The starting design was a 65-residue helical minibinder that lay across a β-sheet and neighboring loops of a Vibrio sensor histidine kinase (the target sequence may be just one domain). Nothing here was measured: structures and binding effects alike are computational predictions.

Target: MIAGLLLAKFNKASDIGVKFVIDEDSHLSNYSKNTSEKLVTILGNLIDNALLAAWQNRENQTPTVHLYLSDRSHHVIFEIQDSGAGISQQITDHILEFGVTSKMDAEQSGIGLYLVKQWVDYFHGSIEWERTEDNTTIFSVYLDKNKVTDHE

Starting binder: MSERARELAERFRRAGSIEAAAAIIREAMREKDPEVKREAYEMVKNGEYDPEYKALFIRRYSMMQ

Folding the sequences together gives this model.
């Protein structure tokens, strides 16, 4: 359940002093249990990474995570913006392109981005990230809505 | 209306995928001249574009305000 995930992440953010905001224009339809579990894995791991990054950079910027969700058109879209310092571009690109190839990769980047990439690929989607001029990081996920819909 | 803003908006109109559209949005948001950013935004807001891509552009510009 996406709503249950978001509530759990809101409570986690509150516990560590990170402001957690869901964009008012966010919307997701109800999906099958199997699809919802995969979406929860993608979204939950990206939110956890964002919360940790925001908390780690809390002495430099007010720790904040902004979430946008949309499935109104041709894609399921997740955008997760955090106030963290960002992660190494080389490490992130390595995990997103090649996956976790060693115990060291898993420890440095966490198993979460590996799982995110696997399910994003399952839905024929893409995941991208950027540093903004405002010193935030945005992870963006675009999933093919036709693949998100279970046809079995 | 600057030639740069018009170029960005035209490339955005012709984007063939959401990934291509997102890349152009990122390029527009990195423009050093805020007038170029504002002009591109207004062209996208007021013109005919893919509704999904248009919504992303508008949202990203609003986040910078």
């Amino acid at each position: 359940m996406i709503a249950g995930l978001l509530l759990a992440k809101f409570n986690k953010a509150s516990d560590i002093g990170v402001k957690f905001v869901i964009d008012e224009d966010s919307h997701l339809s109800n999906y099958s249990k199997n699809t919802s579990e995969k979406l929860v894995t993608i979204l939950g791991n990206l939110i956890d990474n964002a919360l940790l990054a925001a908390w780690q950079n809390r002495e430099n910027q007010t720790p904040t995570v902004h979430l946008y969700l949309s499935d109104r058109s041709h894609h399921v879209i997740f955008e997760i913006q955090d106030s963290g310092a960002g992660i190494s571009q080389q490490i992130t690109d390595h995990i997103l392109e090649f996956g976790v190839t060693s115990k060291m990769d898993a420890e440095q980047s966490g198993i979460g981005l590996y799982l995110v990439k696997q399910w994003v690929d399952y839905f024929h989607g893409s995941i991208e990230w950027e540093r903004t001029e405002d010193n935030t990081t945005i992870f963006s996920v675009y999933l093919d809505k036709n693949k998100v819909t279970d046809h079995e | 209306m600057s030639e740069r803003a018009r170029e960005l908006a035209e490339r955005f109109r012709r984007a063939g995928s959401i990934e291509a559209a997102a890349a152009i949005i990122r390029e527009a948001m990195r423009e050093k001249d805020p007038e170029v950013k504002r002009e591109a935004y207004e062209m996208v807001k007021n013109g005919e574009y893919d509704p999904e891509y248009k919504a992303l552009f508008i949202r990203r510009y609003s986040m910078m305000q």

On binder helix 2, Ile18 rested against target His75, Ile77 and Tyr142, Ala22 touched Tyr142, and Glu19 hydrogen-bonded to Ser126. Binder Arg26 and Arg30 formed salt bridges with target Glu128 and Glu130, respectively.

On binder helix 4, Glu52 hydrogen-bonded to the target backbone at His74 and His75, and Leu56 lay against target Ile77. Binder Arg59 paired with target Asp23 and Glu79, Arg60 paired with target Glu79 and Glu130, and Met63 touched target Gln81.

Every swap below was made in the binder, and each variant was compared with the parent sequence, meaning the best design up to that point.

## Variant 1: positions 18 and 63

With p.Ile18His+p.Met63Thr in place, the target was predicted to be engaged far worse than by the parent sequence. No reliable binding pose emerged. Histidine is more polar than the isoleucine that had nestled against target His75, Ile77 and Tyr142, and threonine has less reach toward target Gln81 than methionine. Either could have contributed.

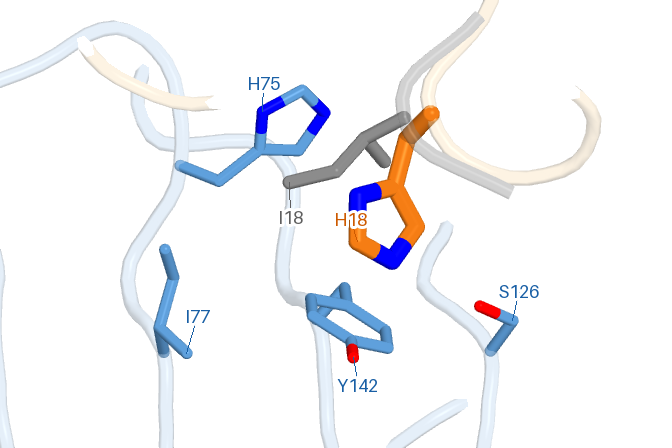
Binder p.Ile18His is shown near target His75, Ile77 and Tyr142, with the old side chain gray, the new one orange and target residues blue. The close-ups each come from a single predicted structure, whose polar contacts are dashed; some don't hold up in repeat predictions, and the text doesn't count them.

## Variant 2: positions 26 and 60

With p.Arg26Thr+p.Arg60Lys, the binder was expected to bind much less tightly. Lys60 kept the salt bridges to target Glu79 and Glu130 and hydrogen-bonded to Ser140, but the short, neutral Thr26 lost the bridge to target Glu128. Binder Arg30 also lost its bridge, while Ile18 and Glu52 came off target Ile77. Weaker charge pairing along helix 2 was a plausible cause.

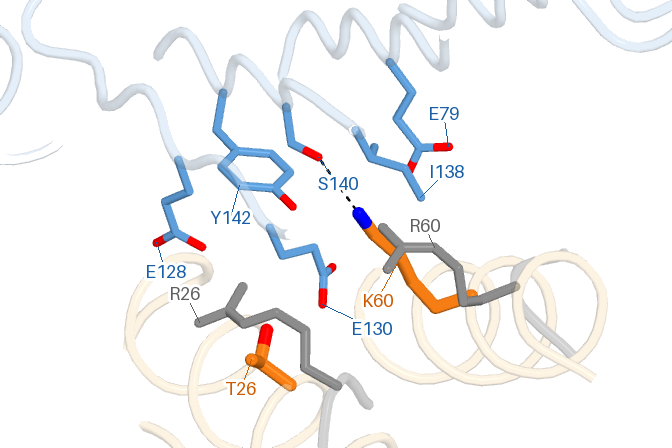
Binder p.Arg26Thr+p.Arg60Lys is shown with target Glu79, Glu128, Glu130 and Ser140.

## Variant 3: positions 52 and 59

The modeling suggested that p.Glu52Arg+p.Arg59Met, versus the parent sequence, greatly loosened binding. The binder could not be placed with confidence. Glu52's carboxylate had been well suited to accepting hydrogen bonds around target His74 and His75, whereas arginine's tip is a donor. Met59, meanwhile, had no charge to offer target Asp23 and Glu79.

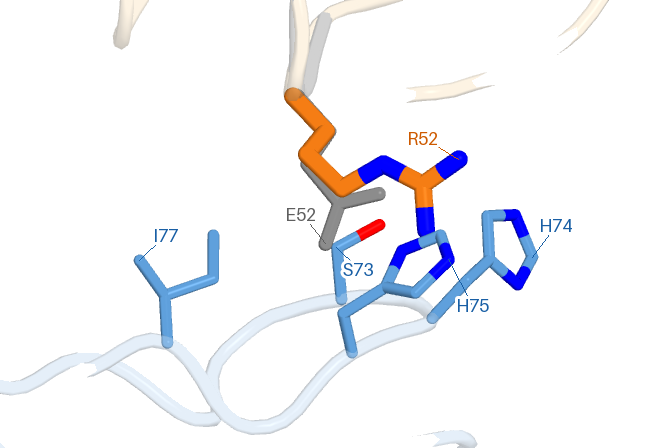
Binder p.Glu52Arg is overlaid on the parent's pose beside target Ser73, His74, His75 and Ile77.

## Variant 4: positions 18 and 52

Under p.Ile18Ala+p.Glu52Asp, predicted affinity fell sharply. Asp52 preserved the hydrogen bonds to target His74 and His75, but Ala18 no longer reached target Ile77. Binder Asp50 and Tyr53 gained contacts with those histidines, while Glu19 left target Ser126 and approached the like-charged Glu128, and Arg30 lost its salt bridge. The shorter side chains may have shifted how the helices sat.

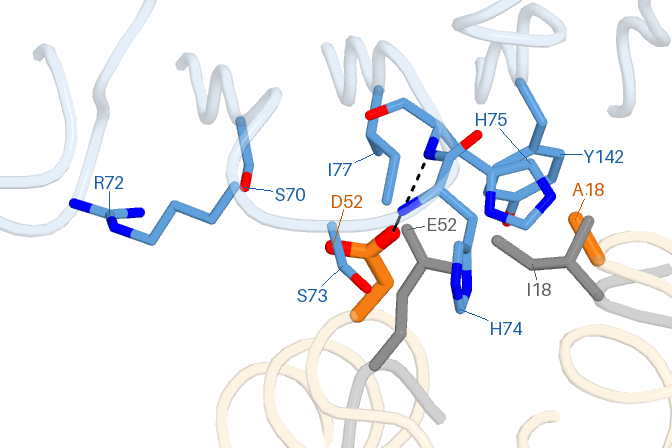
Binder p.Ile18Ala+p.Glu52Asp is shown with target His74, His75, Ile77 and Tyr142.

## Variant 5: positions 19 and 29

With p.Glu19Lys+p.Met29Gln, computed binding weakened considerably. Lys19 gave up the hydrogen bond to target Ser126 and only grazed Glu128, so the charge reversal brought no salt bridge. Gln29 stayed peripheral, like the methionine before it, and binder Arg60 lost contact with target Ile138. The missing serine bond was a likely contributor.

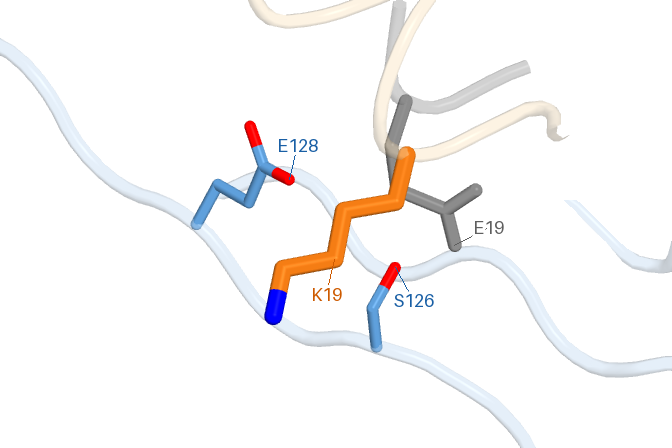
Binder p.Glu19Lys is shown with target Ser126 and Glu128.

## Variant 6: positions 26 and 37

With p.Arg26Asp+p.Lys37Asn in place, predicted engagement was far poorer than the parent's, and the pose was uncertain. Asp26 put a negative charge where arginine had faced target Glu128 and Glu130, making repulsion a reasonable explanation. Binder Lys37, on helix 3, had made no lasting target contact, although its replacement could not be ruled out as a factor.

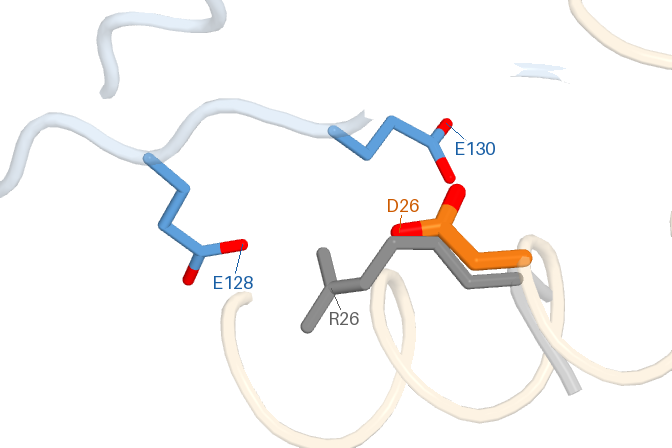
Binder p.Arg26Asp is shown with target Glu128 and Glu130.

## Variant 7: positions 19 and 52

With p.Glu19Arg+p.Glu52Phe, the binder was expected to hold on far less tightly. The prediction offered no dependable arrangement of the two proteins. A phenylalanine ring cannot reproduce Glu52's hydrogen bonds to the target backbone, and Arg19 replaced the acid that had bonded to target Ser126. Polar anchors on both helices had changed at once.

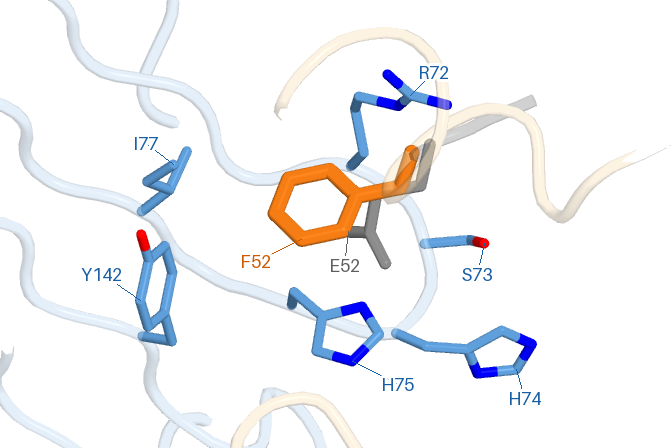
Binder p.Glu52Phe is shown with target Ser73, His74, His75 and Ile77.

## Variant 8: positions 37 and 60

The calculations suggested that p.Lys37Tyr+p.Arg60Tyr loosened binding substantially relative to the parent sequence. Again there was no trustworthy pose. Arg60 had bridged target Glu79 and Glu130, which a neutral tyrosine cannot do by charge pairing. That seemed a more direct explanation than the swap at binder position 37, outside the interface.

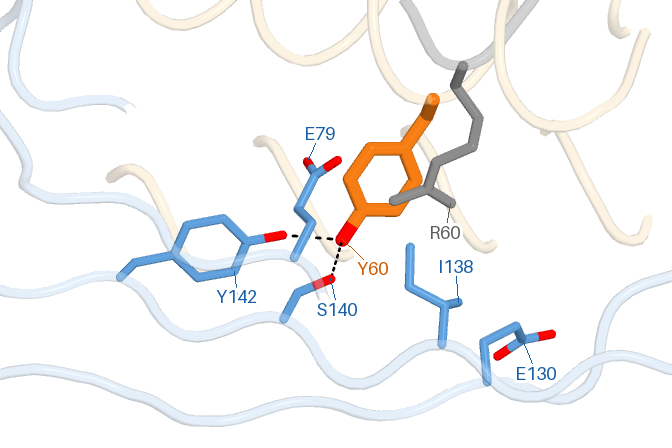
Binder p.Arg60Tyr is shown with target Glu79, Glu130 and Ile138.

## Variant 9: positions 31 and 37

Under p.Glu31Thr+p.Lys37Glu, modeled affinity dropped steeply. Neither position, in a loop and helix 3 respectively, touched the target consistently before or after. Binder Ile18 and Leu56 came off target Ile77, while Arg60 gained hydrogen bonds to target Ser140 and Tyr142. The contacts did not explain how the swaps produced so large a loss.

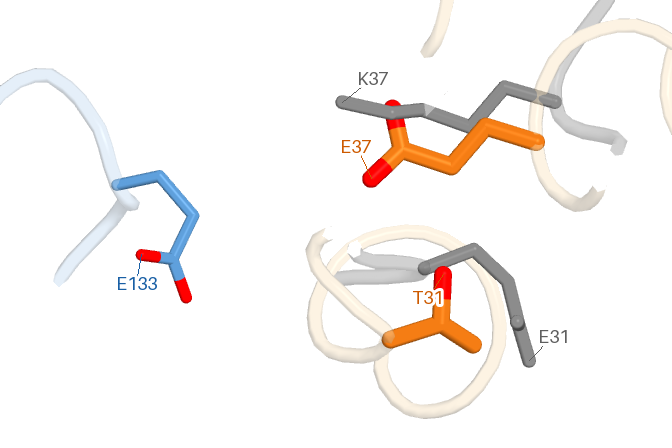
Binder p.Glu31Thr+p.Lys37Glu is shown with target Glu133.

## Variant 10: positions 29 and 56

With p.Met29Leu+p.Leu56Arg, predicted binding became much weaker, and the binder found no convincing placement. Met29 had only skimmed target Glu133, but Leu56 had rested on target Ile77. A long, charged arginine was probably a poor fit for that nonpolar contact, even with acidic target residues nearby.

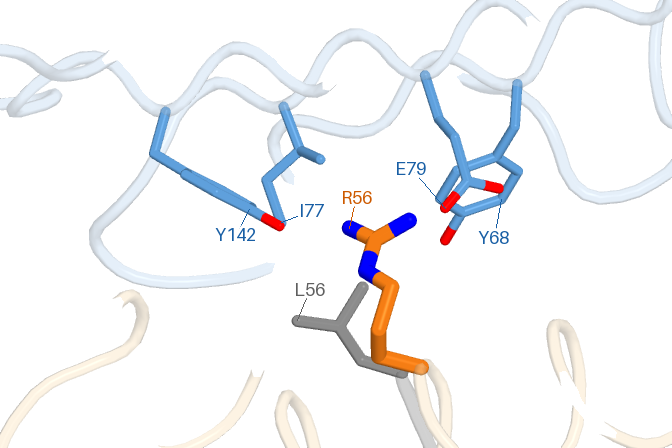
Binder p.Leu56Arg is shown with target Tyr68, Ile77, Glu79 and Tyr142.

## Variant 11: positions 63 and 64

With p.Met63Leu+p.Met64Ser in place, the target was predicted to be engaged better than by the parent sequence. Leu63 leaned against target His66, where methionine had touched Gln81. Ser64 just brushed target Asp134, while Met64 had brushed both Glu133 and Asp134. Leucine may have fitted the histidine ring well, and a small polar residue may have suited the acidic loop, but their effects were not separated. Both swaps were carried forward into the new parent sequence.

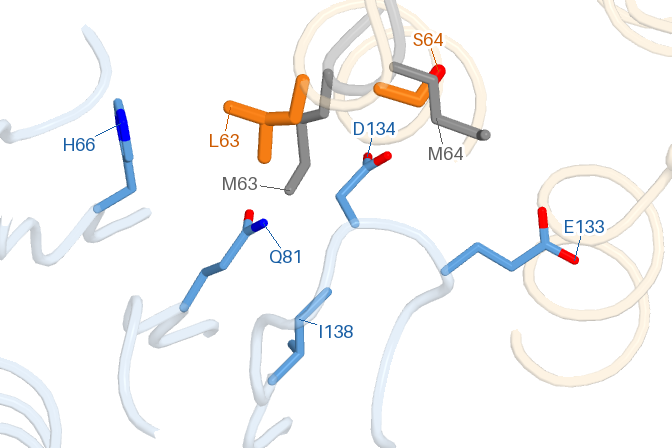
Binder p.Met63Leu+p.Met64Ser is shown with target His66, Gln81, Glu133 and Asp134.

## Variant 12: positions 30 and 59

With p.Arg30Ala+p.Arg59Trp, the binder was expected to bind more tightly. In this parent, Arg59 had lain against target Tyr68 and formed a salt bridge with Glu79. Trp59 spread across target Asp23, His66, Leu67, Tyr68 and Glu79, and hydrogen-bonded to Glu79. An indole can do both jobs because it combines a broad face with an NH donor.

Ala30 surrendered the salt bridge to target Glu130 and a hydrogen bond to the target Arg131 backbone. Binder Leu56 moved from target Ile77 to Glu79, and Leu63 added target Gln81. The broader packing plausibly outweighed the lost salt bridges. Both swaps joined the parent sequence.

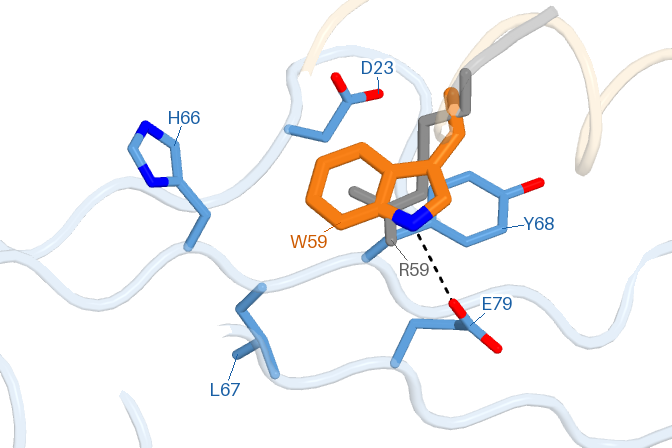
Binder p.Arg59Trp is shown with target Asp23, His66, Leu67, Tyr68 and Glu79.

## Variant 13: positions 30 and 59

The modeled complex suggested that p.Ala30Arg+p.Trp59Leu, versus the parent sequence, greatly loosened binding. The restored Arg30 regained its bond to the target Arg131 backbone and touched Glu133, but formed no salt bridge. Leu59 contacted only target Tyr68, losing the wider coverage and the Glu79 hydrogen bond. This supported the inference that tryptophan offered more than hydrophobicity alone, although two positions had again changed together.

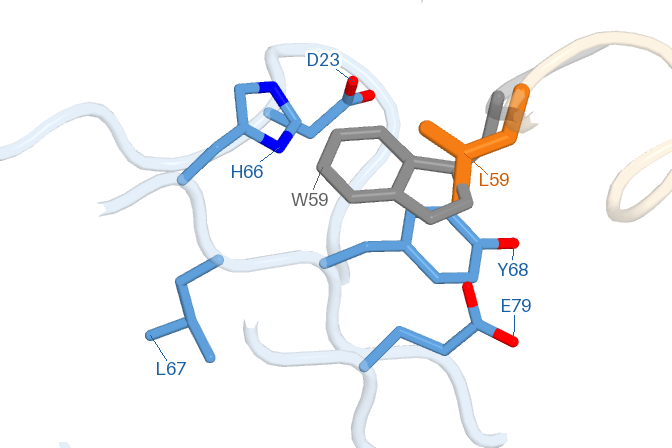
Binder p.Trp59Leu is shown with target Asp23, His66, Leu67, Tyr68 and Glu79.

## Variant 14: positions 22 and 56

Under p.Ala22Arg+p.Leu56Tyr, computed affinity went down a long way. Arg22 still touched target Tyr142 and added a salt bridge to Glu128. Tyr56 kept leucine's contacts with target Glu79 and Tyr142 and hydrogen-bonded to both. However, binder Glu19 lost target Ser126, and Arg60 lost its bridge to target Glu79. The bulkier side chains appeared to make new bonds at the expense of established ones.

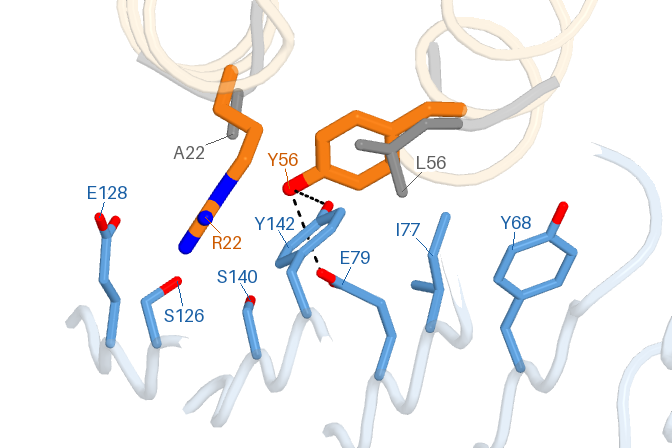
Binder p.Ala22Arg+p.Leu56Tyr is shown with target Glu79, Ser126, Glu128 and Tyr142.

## Variant 15: positions 18 and 19

With p.Ile18Phe+p.Glu19Ser, modeled binding weakened greatly. Phe18 met the same target residues as isoleucine, namely His75, Ile77 and Tyr142. Ser19 made no lasting contact in place of the bond to target Ser126, and binder Ala22 lifted off target Tyr142. The serine may have been too short, or the larger ring may have propped helix 2 away from the sheet.

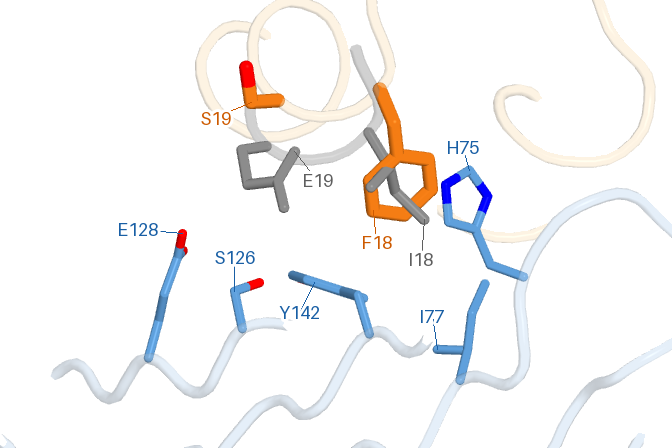
Binder p.Ile18Phe+p.Glu19Ser is shown with target His75, Ile77, Ser126 and Tyr142.

## Variant 16: positions 19 and 52

With p.Glu19Thr+p.Glu52Asn in place, the binder was predicted to engage the target far worse than its parent. Thr19 touched target Tyr142 instead of bonding to Ser126. Asn52 hydrogen-bonded to target Ser70 and the backbone of Arg72 and His75, but lost the His74 backbone bond. These shorter, neutral residues found partners, yet apparently could not stand in for the glutamates.

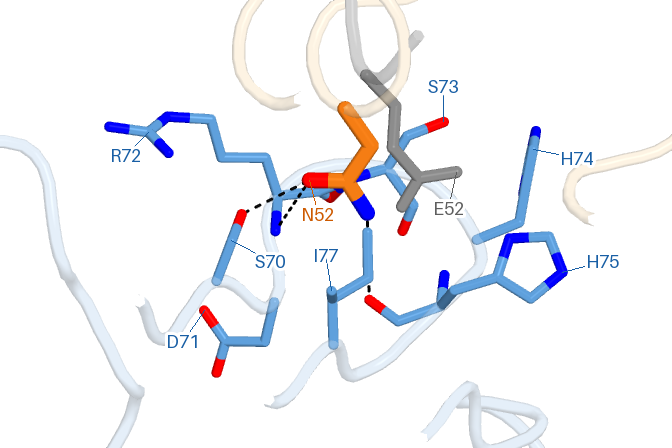
Binder p.Glu52Asn is shown with target Ser70, Arg72, His74 and His75.

## Variant 17: positions 18 and 56

With p.Ile18Thr+p.Leu56Asp, the binder was expected to bind far less tightly, and its position on the target was unresolved. Both swaps made nonpolar contacts around target Tyr142 smaller and more polar. Asp56 would also have brought a negative charge next to target Glu79, where leucine had packed, so repulsion may have added to the loss.

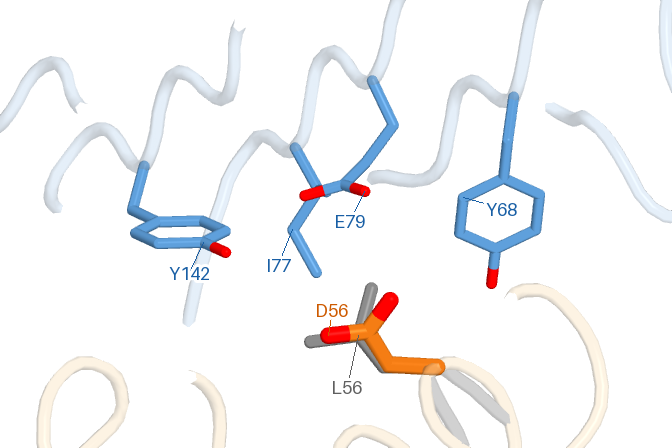
Binder p.Leu56Asp is overlaid on the parent's pose beside target Ile77, Glu79 and Tyr142.

## Variant 18: positions 19 and 26

The modeled complex suggested that p.Glu19Leu+p.Arg26Thr loosened binding drastically compared with the parent sequence. The binder adopted a different pose, with Leu19 against target Ala3, Ser26, His27, Leu28 and Leu69, and Thr26 against target Phe10. Losing the polar links to target Ser126 and Glu128 may have left too little to hold helix 2 at its original site.

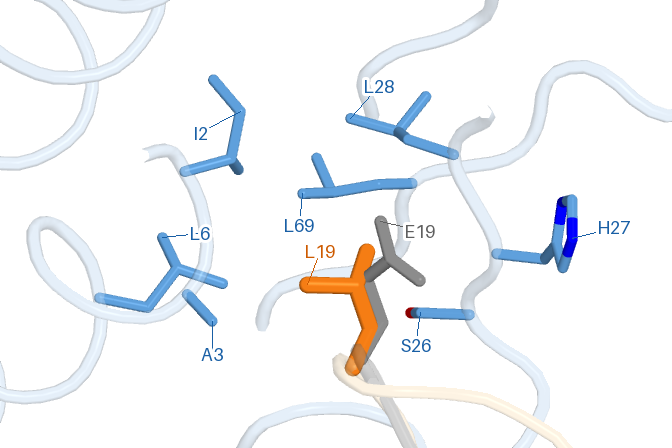
Binder p.Glu19Leu is shown near target Ala3, Ser26, His27, Leu28 and Leu69, with the parent binder overlaid on the new pose.

## The best design and the target's preferences

Variant 12 was the best overall, carrying p.Arg30Ala+p.Arg59Trp+p.Met63Leu+p.Met64Ser relative to the start. It was predicted to bind far better than the starting design, with a confidently modeled interface.

Final binder: MSERARELAERFRRAGSIEAAAAIIREAMAEKDPEVKREAYEMVKNGEYDPEYKALFIWRYSLSQ

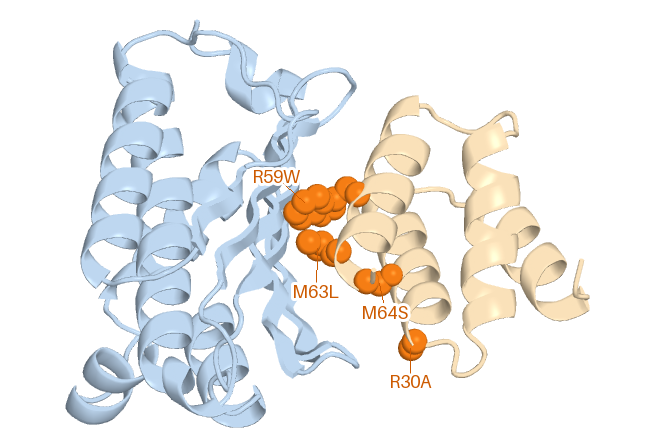
The whole final complex is shown with the target pale blue, the binder pale orange and side chains that differ from the start as orange spheres.

Because the swaps came in pairs, preferences at single positions remained inferences. For packing, the predictions favored binder Ile18, a small Ala22 and Leu56 around target Tyr142, with Ile18 also covering target His75 and Ile77. They favored a broad aromatic hydrogen-bond donor, Trp59, over target His66, Tyr68 and Glu79, with Leu63 alongside and a small polar Ser64 at the edge.

For polar contacts, they favored long acidic side chains at binder positions 19 and 52, reaching target Ser126 and the His74–His75 backbone. Arginines at binder positions 26 and 60 suited the target's acidic Glu128, Glu79 and Glu130, while Arg30 proved dispensable alongside Trp59.

The predictions argued against replacing those glutamates or the arginines at 26 and 60, putting charge at 56, or shrinking Trp59 to leucine. They also disfavored changing Ile18's size or polarity, and adding bulk at 22 and 56 together, where new bonds came with the loss of existing ones.